Side-chain preferences of a minibinder against thioredoxin reductase

A helical methionine on thioredoxin reductase from Bacillota marked the site examined here, offering a flexible, nonpolar surface for a binder to rest against. Near it lay a proline and a helix bearing several acidic side chains. The binder was a 74-residue miniprotein that faced this site with its first two helices and the loop between them. All structures and binding outcomes described here were produced by computation, and none was measured.

Target sequence: MFTDYDVIIIGSGCAGLAAGIYAARGGYETCILEKGAMGGEMMNRQLIENYPGFAEGVMGPDLASQMLEQADKAGAGVETGEVVSIQDKGNYKVVKTTDDSYTCKGIILASGSHPRLLNVPGEKELSAKGVFYCATCDGAQCAGKPVVVAGAGDSGLTEALLLEKLGCTVTVVEFMEQPKASQVLINRVDENPNIELICNTQIVGINGNEWVNGVEVEDRASGARRILDVQGIYIRIGLLPNTTYAESSLELTPNGYVVVDGNMKTSVDGIYAAGDIRANSPAQMSTAVGDGVVAYMNLNRYLSTLTD

Starting binder sequence: SRKLRLVRYFYDNFAYLFENGMYGSIDYFYDKFIKAYNDYMNDPDAIDEDFKEESREQLDTVLKDYKEYLKIMQ

In the starting model, binder residues N13, Y16 and L17 gathered around that methionine, target M43. Binder R2 and R5 formed salt bridges with target D72, and binder K32 did so with target E69. Each mutant was made from the running best, initially the starting design, and compared with it. All mutations were in the binder.

F10N, in the first helix, was expected to give a weaker binder. The phenylalanine had rested against target E69, and with asparagine the binder could not be placed reliably. A short, polar amide probably could not cover the glutamate's hydrocarbon stem as the ring had. F10 was retained.

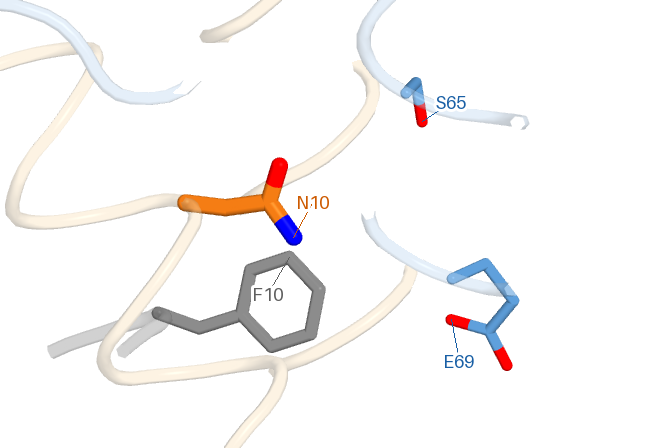
F10N is shown beside target S65 and E69, with the old side chain in gray, the new one in orange and target residues in blue. The close-ups each come from a single predicted structure, whose polar contacts are dashed; the description keeps to bonds found in a majority of the models.

Further along that helix, Y16L was also expected to weaken binding. Tyrosine had combined packing against target M43 with a hydrogen bond to target N44. No dependable arrangement emerged for the mutant, but leucine's shorter reach and lack of a hydroxyl suggested that it could not fill both roles.

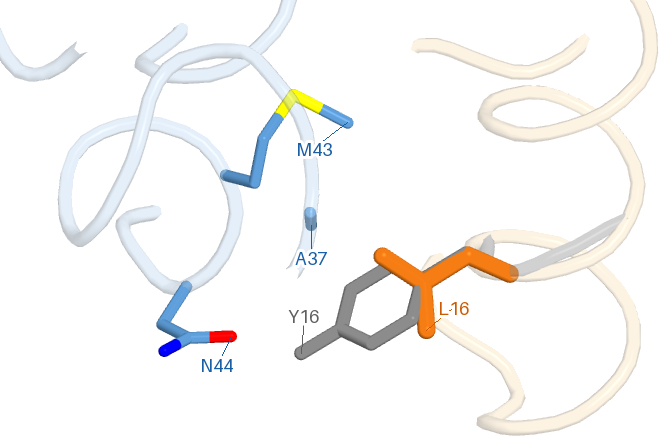
Y16L is overlaid on the earlier design's pose, with target A37, M43 and N44.

The Y28Q mutant, altered in the second helix, was expected to bind about as well as the running best and was not adopted. Tyrosine had lain against target D62 and S65, whereas glutamine only grazed D62, and binder K32 gained contact with target S65. The aromatic ring therefore seemed dispensable here.

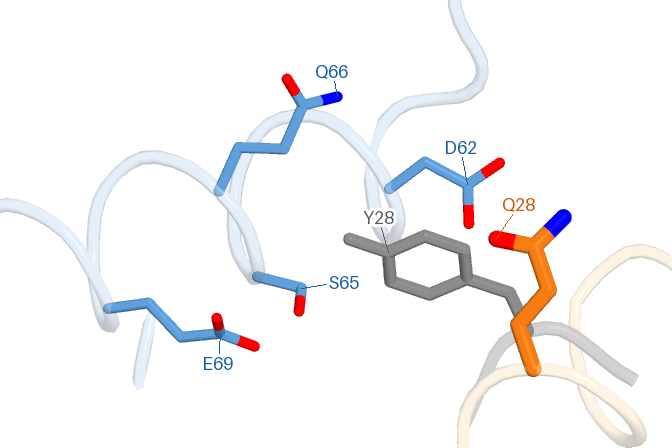
Y28Q is shown with target D62, S65, Q66 and E69.

At the next position, F29I produced what was expected to be a weaker binder. Phenylalanine had covered target P61 and S65, while the placement of the mutant was uncertain. Isoleucine, shorter and branched close to the backbone, may have been unable to span the same surface.

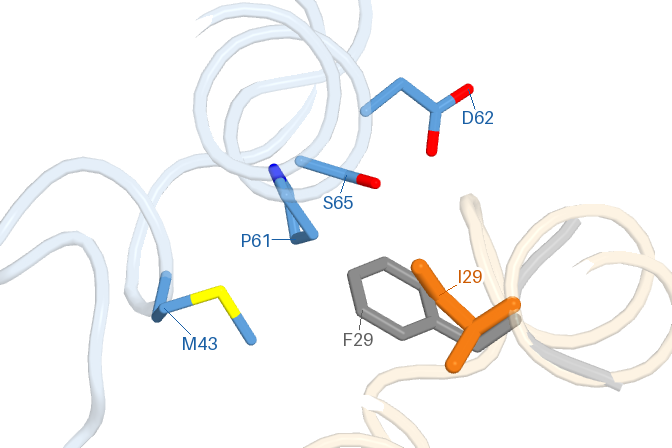
F29I is superimposed on the earlier design's pose, near target M43, P61, D62 and S65.

With F29Y, the design was expected to be a stronger binder. Tyrosine preserved the contacts with target P61 and S65, reached target M43, and formed a hydrogen bond to the backbone of P61. The likely benefit was that a hydroxyl added a polar anchor without sacrificing the ring's packing. This mutant became the running best.

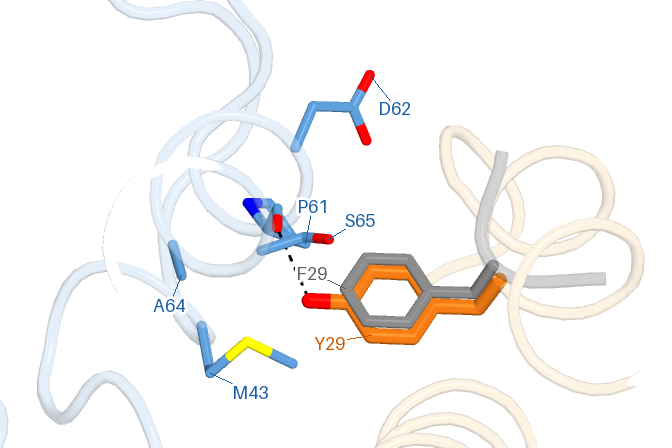
F29Y is shown among target M43, P61, D62, A64 and S65.

K32Q, in the second helix, was expected to make a much weaker binder. Lysine had lain along target E69 and formed a salt bridge with it, and the mutant yielded no trustworthy model of the complex. Glutamine can form hydrogen bonds but carries no charge, which pointed to a need for a positive group opposite this acidic residue.

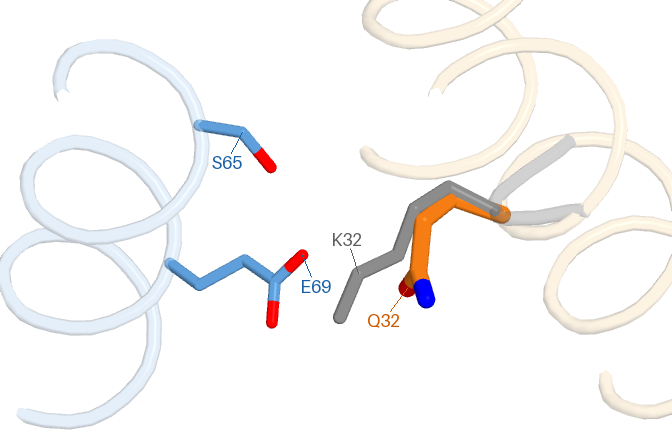
K32Q is overlaid on the earlier design's pose, with target S65 and E69.

In the first helix, N13Y was likewise expected to weaken binding greatly. Asparagine had made a hydrogen bond to the backbone of target M38 while touching target M43. The mutant's position could not be established, but a bulky ring plausibly did not fit where a compact amide had approached the target's main chain.

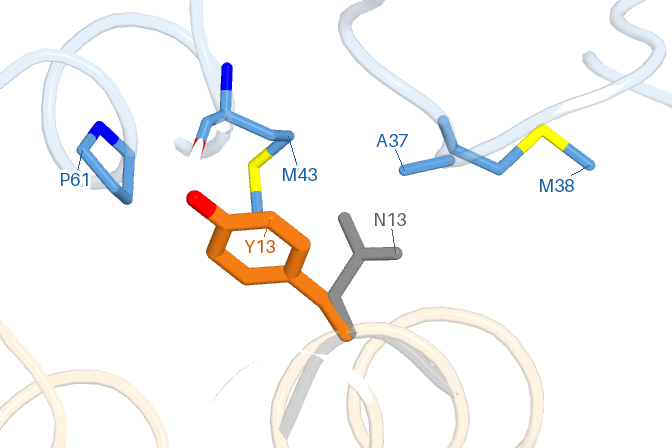
N13Y is placed on the earlier design's pose, beside target A37, M38, M43 and P61.

Y29V, in the second helix, gave a mutant expected to be a far weaker binder. It removed the ring that had met target M43, P61 and S65, along with the hydroxyl, and left the binding geometry unresolved. Together with the isoleucine result, this suggested that short, branched side chains could not substitute for an aromatic one. Y29 stayed.

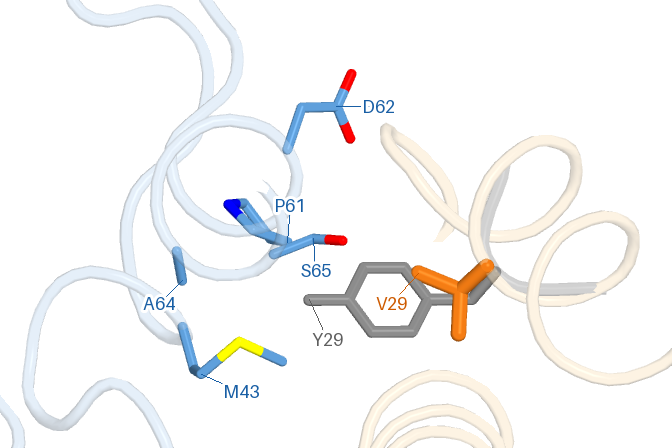
Y29V is superimposed on the earlier design's pose, with target M43, P61, D62, A64 and S65.

The Y28M mutant was expected to be a much stronger binder and became the running best. Methionine lay against target D62 and S65, as tyrosine had, and binder K32 gained contact with target S65. That gain had also accompanied the neutral Y28Q, so the contacts did not explain the size of the effect. A flexible, nonpolar chain may have fitted more snugly than a ring or an amide, although glutamine had been tested before Y29 was present.

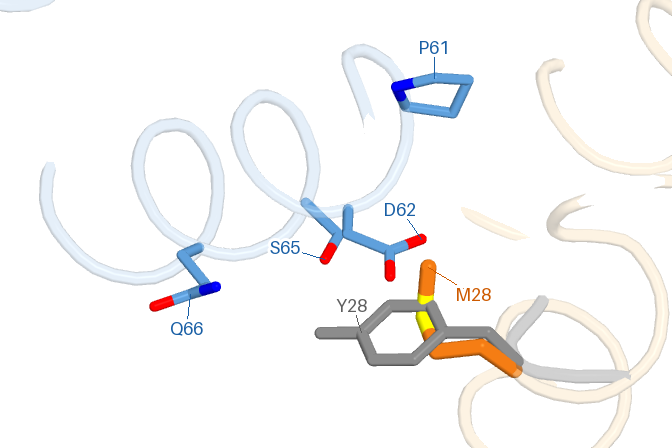
Y28M is shown with target P61, D62, S65 and Q66.

After R5K, early in the first helix, a far weaker binder was expected. Arginine had formed a salt bridge with target D72 and leaned on target G77, whereas lysine paired with target E79 instead. Positive charge alone was apparently insufficient, perhaps because arginine's longer reach and broad guanidinium group were needed to engage D72 and G77 together.

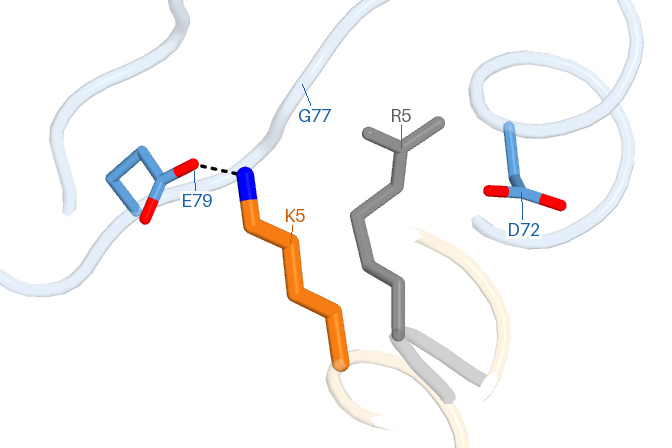
R5K is shown with target D72, G77 and E79.

M22I, in the loop between the helices, was expected to yield a weaker binder. Methionine had settled against target N44, but isoleucine only brushed target M43, N44, Q46 and P61. An unbranched chain probably adapted better to this surface, and scattered glancing contacts did not appear to replace a close one.

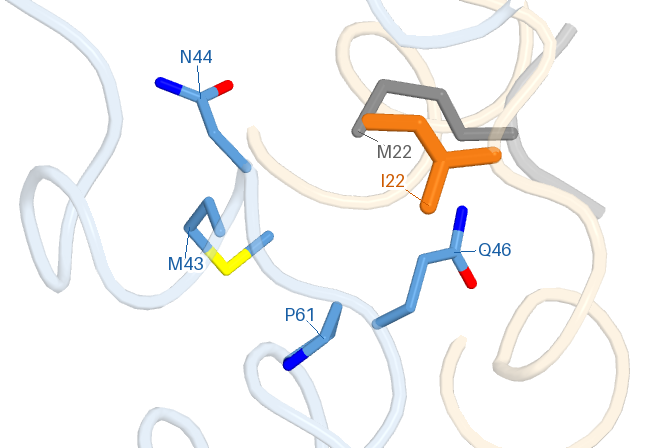
M22I is shown near target M43, N44, Q46 and P61.

The first-helix mutant Y9L was also expected to be a weaker binder. In the running best, tyrosine contacted target L68 and V78 and made a hydrogen bond to the V78 backbone. Leucine kept only L68, and binder R5 lost its contact with target G77. The tyrosine thus seemed to tie the binder to a target strand that leucine could not reach.

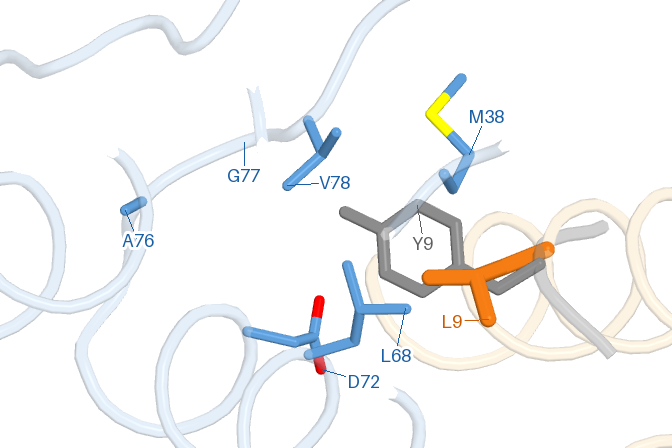
Y9L is shown with target M38, L68, D72, A76, G77 and V78.

R5Y was expected to weaken binding sharply. The new tyrosine touched target V78, but arginine's salt bridge to target D72 and its contact with target G77 were gone. Binder Y9 lost both its packing and its hydrogen bond at target V78 while gaining contact with target M38, and binder R2 gained packing and a backbone hydrogen bond at target G75. These gains apparently did not compensate, and the new ring may have displaced Y9. Arginine remained at position 5.

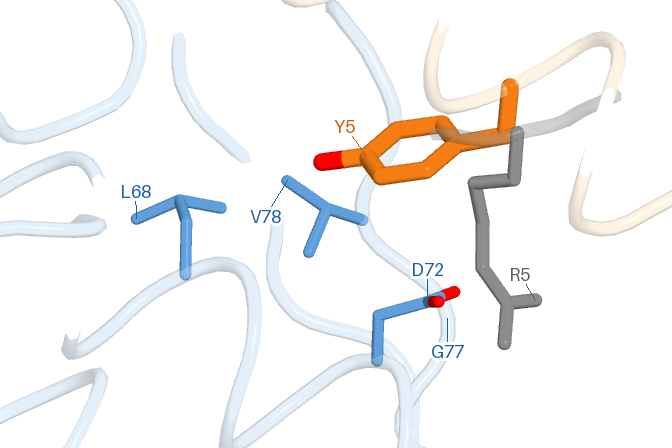
R5Y is shown beside target L68, D72, G77 and V78.

With D12I, in the first helix, the mutant was expected to be a stronger binder. Aspartate had made no consistent contact with the target, whereas isoleucine packed against target M38. Binder Y9 also gained contact with M38, and binder Y29 added a hydrogen bond to the backbone of target S65. A nonpolar side chain probably suited the methionine on this target loop better than a carboxylate did. The mutation was carried forward.

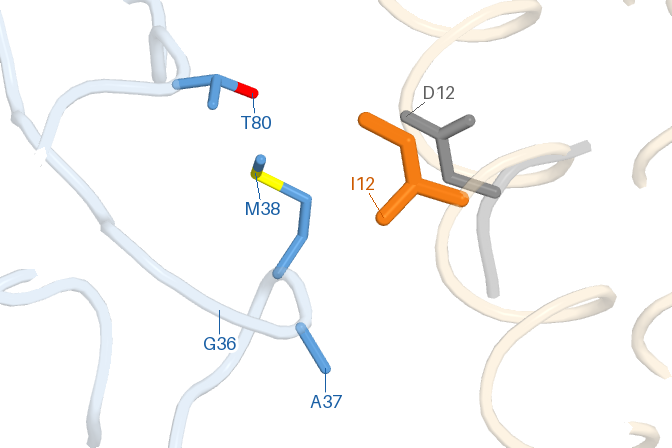
D12I is shown with target G36, A37, M38 and T80.

R2A, near the binder's amino terminus, left the expected binding strength essentially unchanged. Arginine had rested on target D72 and formed a salt bridge with it, while alanine scarcely reached it. That bridge may have added little because binder R5 already paired with the same aspartate. The running best stayed as it was.

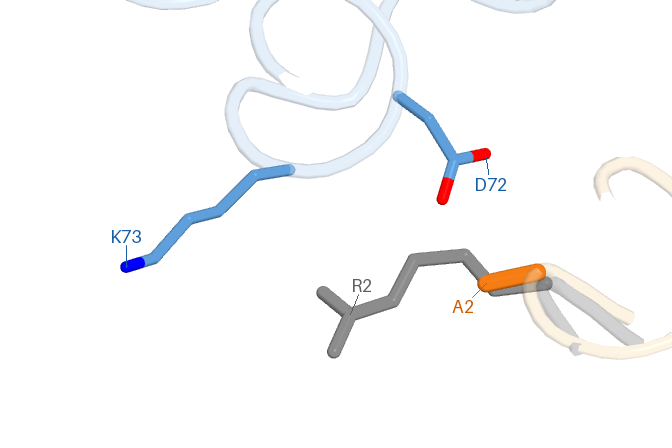
R2A is shown with target D72 and K73.

The R2I mutant was expected to be neither a stronger nor a weaker binder, and it was not kept. Isoleucine, too, exchanged the salt bridge for marginal contact with target D72, suggesting that neither charge nor nonpolar bulk mattered much at this position.

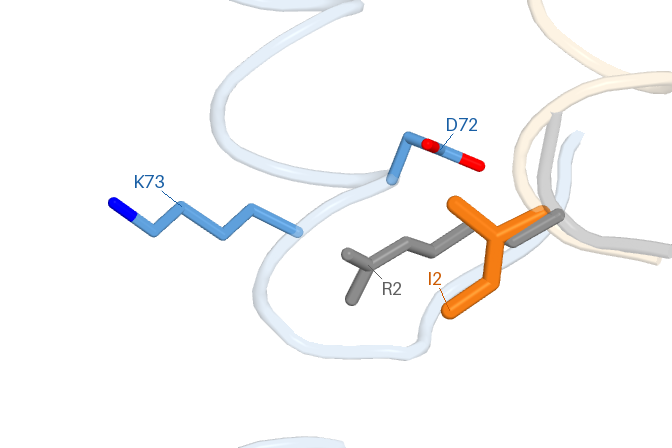
R2I is shown beside target D72 and K73.

The best design overall carried D12I, Y28M and F29Y. It was expected to be a much stronger binder than the starting design, and its interface was modelled with confidence.

Final binder sequence: SRKLRLVRYFYINFAYLFENGMYGSIDMYYDKFIKAYNDYMNDPDAIDEDFKEESREQLDTVLKDYKEYLKIMQ

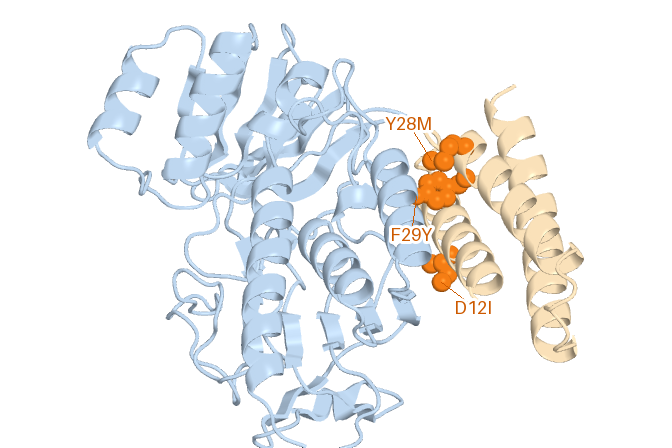
The whole final complex is shown with the target in pale blue, the binder in pale orange and the side chains that differ from the start as orange spheres.

Taken together, the predictions favored a binder that covered target M38, M43 and P61 while making hydrogen bonds to the target's backbone. On the binder, this meant tyrosines at positions 9, 16 and 29, each combining packing with a hydrogen bond, and a compact asparagine at 13. Nonpolar contact was best supplied, among the residues tried, by phenylalanine at 10, isoleucine at 12 and flexible methionines at 22 and 28. Opposite the target's acidic helix, the predictions favored arginine at 5 for target D72 and lysine at 32 for target E69, whereas position 2 tolerated the loss of its charge. They disfavored smaller, nonaromatic side chains at 9, 10, 16 and 29, a bulky ring at 13, a branched chain at 22, a neutral amide at 32, and replacement of the arginine at 5, even by lysine.